Scientist: How does a nanobody grip a site where hydrophobic side chains and an exposed strand edge lie among charged residues? The target is Drosophila tubulin glycylase 3B (TTLL3B).

Its sequence is: LEERMAFIEDYQQTQARSLLLYVREHQPAELISENGTIFSTTLDFALGKVKKMVRHAEHYSLDDARIKPPTPAEIVENQTFMVQSTDVLKSNAKFKVSEKVMAEYARLAGLYLDQIESLRPDYRWDGSRNLWILKPGYQSRGIGIVIRSSLDDILQWTSNNQNKKYIVQKYIERPLLIYRTKFDIRQYMLLTITDTKVSIWTYRDCYLRFSSQEFTMDDLRESIHLTNNSVQKRYKNKTNRDSRLPKNNMWSLDQFKNYLRIMGAPDGSWSKTYNGFKQNLVAVVMASLDETELLQNAFELYGCDFMLDEHYNPILIEINSTPDLSPSTEITARICPMVLKDCIRVVVDLPKNPTAAT

The starting nanobody, numbered sequentially rather than by an antibody scheme, is: EVQLVESGGGLVQAGGSLRLFCAASGFTFDSYAMAWLRQAPGKRREWVAYITRGGSTDYADSVKDRFTISRDNAKNTVSLQMNSLKPEDTAIYFCAADTGWEVVYGTSPSDYNSWGQGTQVTVSS

Colleague: All the structures and binding effects here are computed, not measured. The binder's CDR3 loop pairs with the target strand around Ile200 and Thr202, sinks its own Trp101 into a hydrophobic pocket, and offers acidic side chains to target Arg204 and Lys278.

Scientist: Should I expect G54S/T107E/S114Y to boost binding?

Colleague: No, expect essentially no change. In CDR3, Glu107 keeps threonine's backbone hydrogen bond to target Ser199 and adds a salt bridge to Lys197, without evident benefit. Binder positions 54 and 114 make no lasting contact before or after. The starting design remains the baseline.

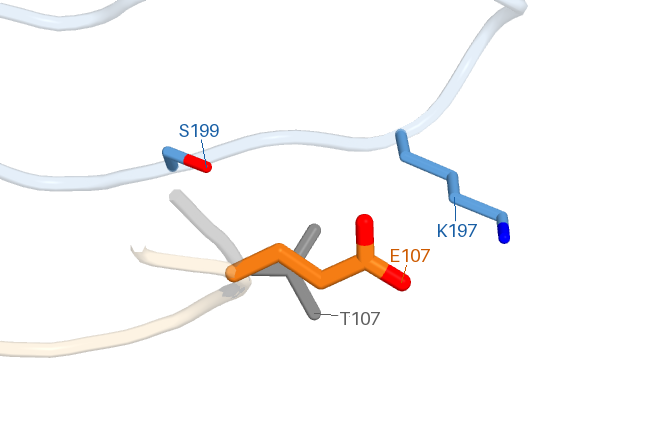
T107E beside target Lys197 and Ser199, with the old side chain gray, the new one orange and target residues blue. In every panel, a dashed line is a polar contact in that particular model; the discussion ignores those that don't recur across predictions.

Scientist: Does binding rise after R53W/T99F/V104W/N113L?

Colleague: No, it is predicted to fall, so the baseline stays. This candidate cannot be placed reliably, leaving its contacts unknown. It removes binder Arg53, which pairs with target Asp342, and enlarges binder Thr99 and Val104, which already rest against the target. Lost charge pairing or crowding is plausible, but no single substitution can be blamed.

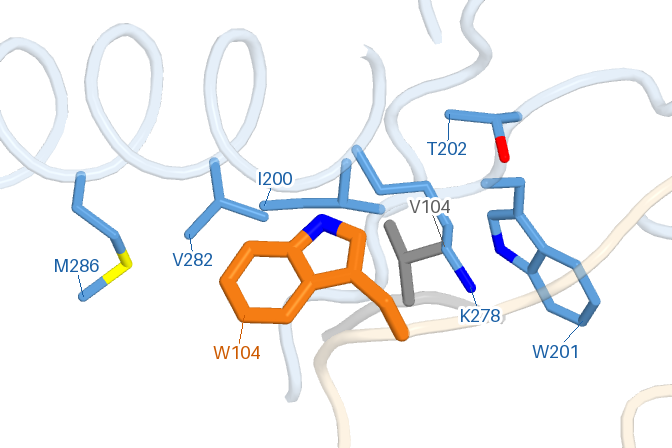
V104W with target Ile200, Trp201, Thr202, Lys278, Val282 and Met286.

Scientist: Does A33T/G54S/T107E/S114Y favour binding or disfavour it?

Colleague: It favours predicted binding and becomes the baseline. In CDR1, Thr33 grazes target Arg204, where alanine has no stable contact. In CDR2, Ser54 brushes target Asp205, Asp254 and Arg334, while binder Glu107 again pairs with target Lys197. Only A33T separates this from the first candidate, so it seems to help here, though so faint a contact hardly explains why.

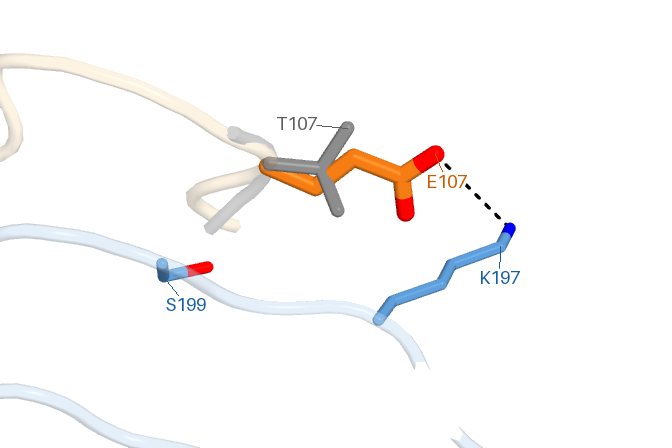
T107E with target Lys197 and Ser199.

Scientist: Is Y32H/S54Y/K64R a gain-of-affinity combination?

Colleague: No, predicted affinity is about unchanged, and the baseline holds. Binder Tyr54 lies against target Arg334, but His32 in CDR1 keeps little of tyrosine's contact with target Arg345. Framework Arg64 finds no partner. A gain and a loss may be cancelling.

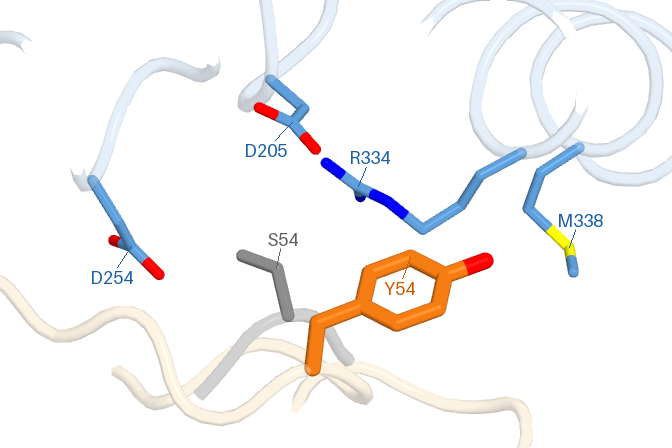
S54Y with target Asp205, Asp254, Arg334 and Met338.

Scientist: Should I expect T33A/D58E to boost binding?

Colleague: No, expect much the same binding. Binder Ala33 gives up the faint contact with target Arg204, while the longer Glu58 in CDR2 just reaches target Lys257 and Ser271. Thr33 therefore looks dispensable alongside Glu58, though the unchanged baseline keeps it.

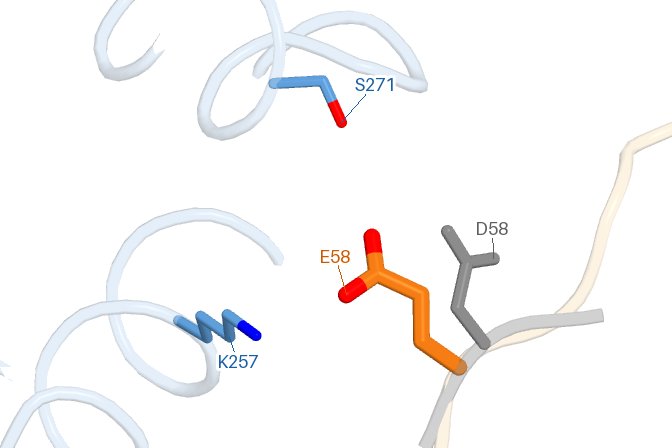
D58E with target Lys257 and Ser271.

Scientist: Does binding rise after S54Y alone?

Colleague: Yes, predicted binding rises, and Tyr54 joins the baseline. Where serine only skims the surface, tyrosine settles against target Arg334, probably because a broad aromatic ring suits arginine's long chain and flat charged end. Binder Trp101 also gains a hydrogen bond to the backbone of target Asp342. This suggests that Y32H/K64R masks the benefit in the earlier combination.

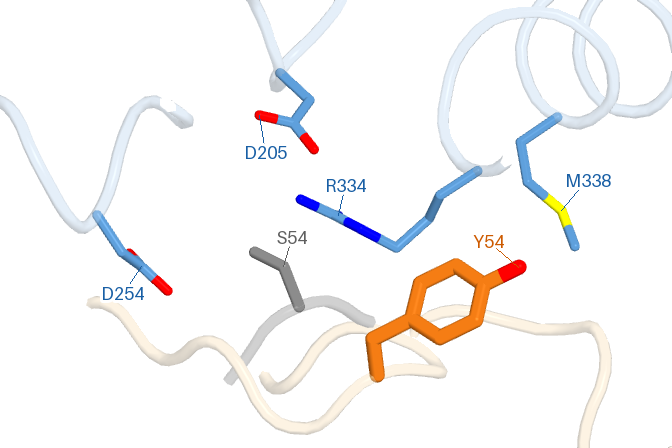
S54Y with target Asp205, Asp254, Arg334 and Met338.

Scientist: Does T52N/K64R favour binding or disfavour it?

Colleague: Neither, the prediction suggests, so both are left out. The old residues have no stable contacts. Asn52 in CDR2 now grazes target Asp205, and binder Arg64 grazes target Ser271. Such glancing contacts probably offer little over contact with water.

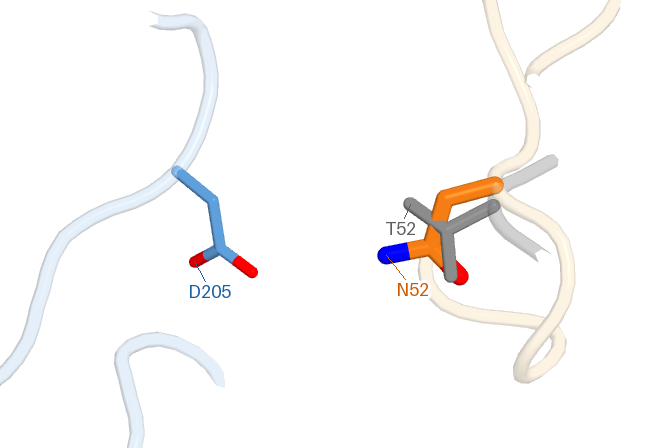
T52N with target Asp205.

Scientist: Is Y54S/V103L a gain-of-affinity pair?

Colleague: No, it reduces predicted affinity and is dropped. Binder Ser54 loses the ring's packing against target Arg334, while Leu103 in CDR3 meets target Trp201 as valine does. The salt bridge from binder Asp111 to target Arg204 also disappears. Losing tyrosine is the likelier cause, given its benefit alone.

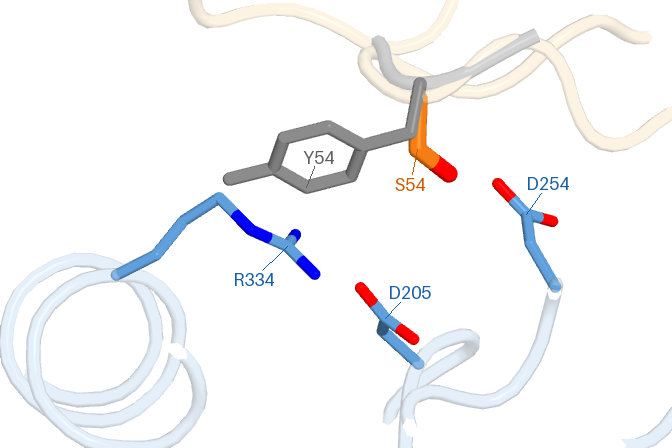
Y54S with target Asp205, Asp254 and Arg334, the old binder overlaid on the new pose.

Scientist: Should I expect S56N/K64R/Y114H to boost binding?

Colleague: No, expect no real change. In CDR2, Asn56 trades serine's hydrogen bond to target Asp254 for one to Asp205, and rests against Leu253 and Asp254. Binder Arg64 meets target Gly268 and hydrogen-bonds to Ser271, while His114 in CDR3 loses a faint contact with target Asn353. The cost of stripping water from polar groups may offset the new bonds. The baseline stands.

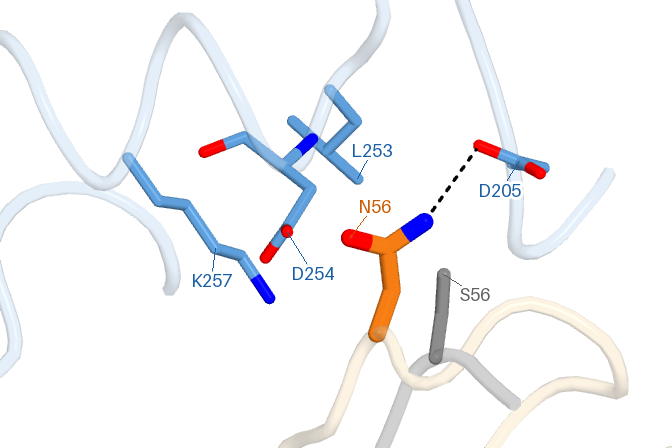
S56N with target Asp205, Leu253, Asp254 and Lys257.

Scientist: Does binding rise after E107N?

Colleague: Yes, it rises slightly in the prediction, and Asn107 is carried forward. Glutamate's salt bridge to target Lys197 and backbone hydrogen bond to Ser199 both fade to light contact, so the local contacts don't explain the gain. Elsewhere, binder Tyr54 adds a hydrogen bond to the backbone of target Arg334, which may contribute.

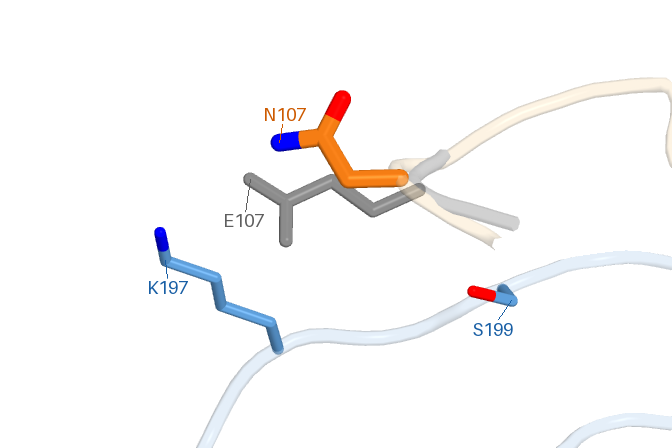
E107N with target Lys197 and Ser199.

Scientist: Does T99N favour binding or disfavour it?

Colleague: It disfavours modelled binding, so Thr99 stays in CDR3. Both residues sit against target Val346, and that contact alone doesn't distinguish them. Threonine's methyl group probably suits this hydrophobic neighbour better than a polar amide does, and its branching may help shape the loop.

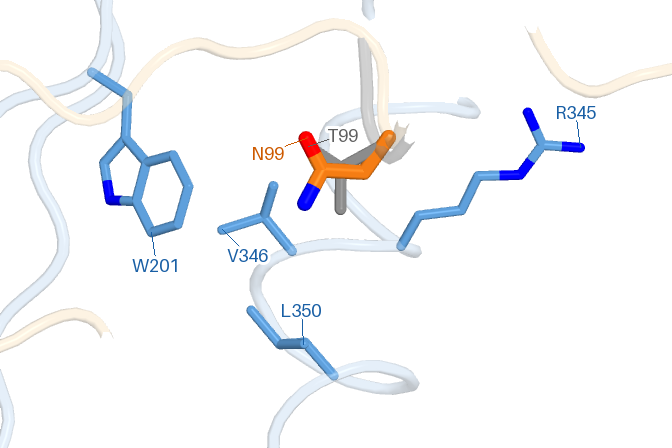
T99N with target Trp201, Arg345, Val346 and Leu350.

Scientist: Is K64R/Y114H a gain-of-affinity pair?

Colleague: No, computed affinity is about the same, and neither is kept. Binder Arg64 preserves lysine's charge and only skims target Asp267, Gly268 and Ser271. Binder His114 loses tyrosine's slight contact with target Asn353. Both positions appear peripheral.

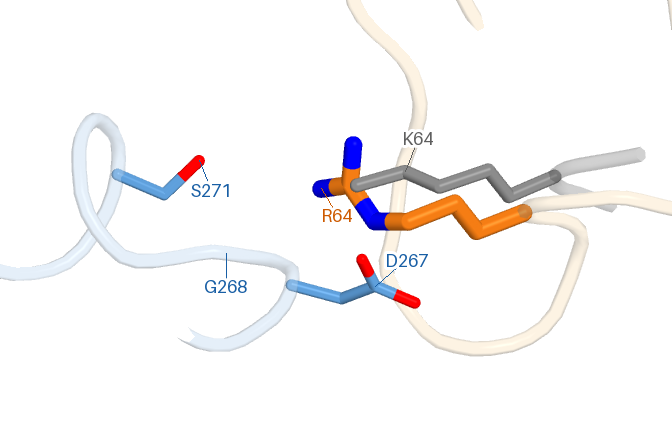
K64R with target Asp267, Gly268 and Ser271.

Scientist: Should I expect V103L/Y114H to boost binding?

Colleague: No, expect little difference, which leaves the baseline in place. Binder Leu103 takes over valine's hydrophobic contact with target Trp201, and binder His114 again has no steady partner. New hydrogen bonds elsewhere, including binder Tyr32 to target Arg345, bring no evident advantage.

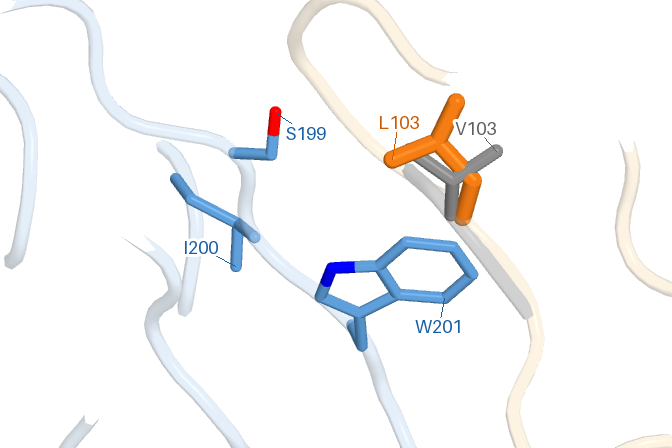
V103L with target Ser199, Ile200 and Trp201.

Scientist: Does binding rise after V103L alone?

Colleague: No, predicted binding stays flat, and Val103 remains. Either side chain lies against target Trp201, so the extra carbon seems to add nothing. This supports Y54S as the cause of the decline with Y54S/V103L, although that baseline differs at position 107.

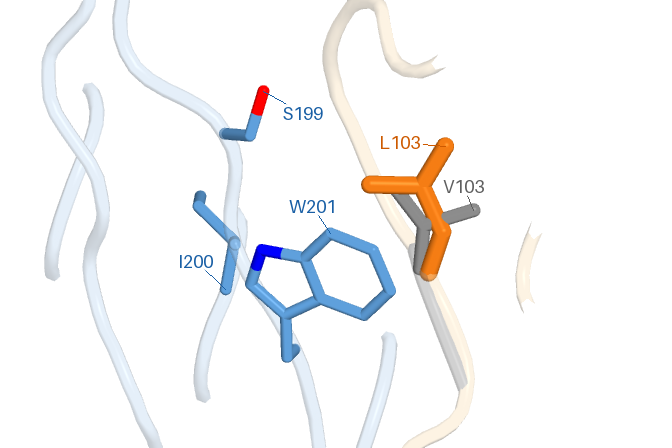
V103L with target Ser199, Ile200 and Trp201.

Scientist: Which design comes out best overall?

Colleague: The one carrying A33T/G54Y/T107N/S114Y. It is predicted to bind far better than the start, with moderate confidence in the modelled interface.

Its sequence is: EVQLVESGGGLVQAGGSLRLFCAASGFTFDSYTMAWLRQAPGKRREWVAYITRYGSTDYADSVKDRFTISRDNAKNTVSLQMNSLKPEDTAIYFCAADTGWEVVYGNSPSDYNYWGQGTQVTVSS

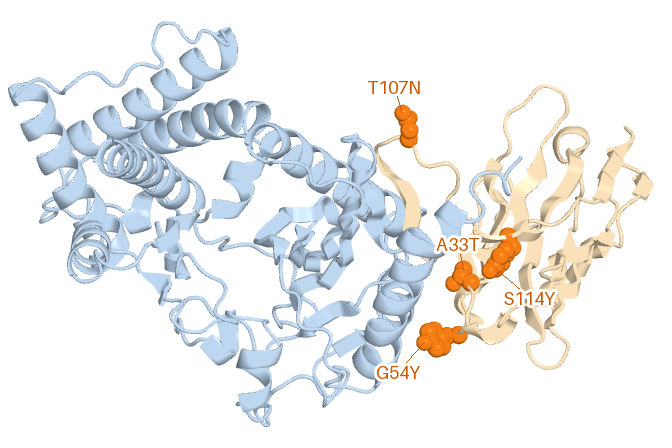
The final complex, with the target pale blue, the binder pale orange and side chains that differ from the start as orange spheres.

Scientist: What does this target want from a binder?

Colleague: The predictions favour a CDR3 that pairs its backbone with target Ile200, Thr202 and Arg204. Binder Trp101 fills the pocket lined by target Tyr188, Leu190, Val339 and Val346, among others, and binder Val103, Val104 and Tyr105 extend the hydrophobic contact. Around that core, binder Asp98, Glu102 and Asp111 pair with target Arg204, and binder Arg53 with target Asp342. Most of these roles rest on modelled contacts rather than individual substitutions.

Single substitutions favour tyrosine over serine at binder position 54, threonine over asparagine at 99 and, slightly, asparagine over glutamate at 107, while 103 accepts valine or leucine. The case for Thr33 is mixed, and Tyr114 shows no benefit of its own. The predictions discourage loading several bulky residues into the interface at once, or counting on extra polar contacts at the rim to strengthen binding.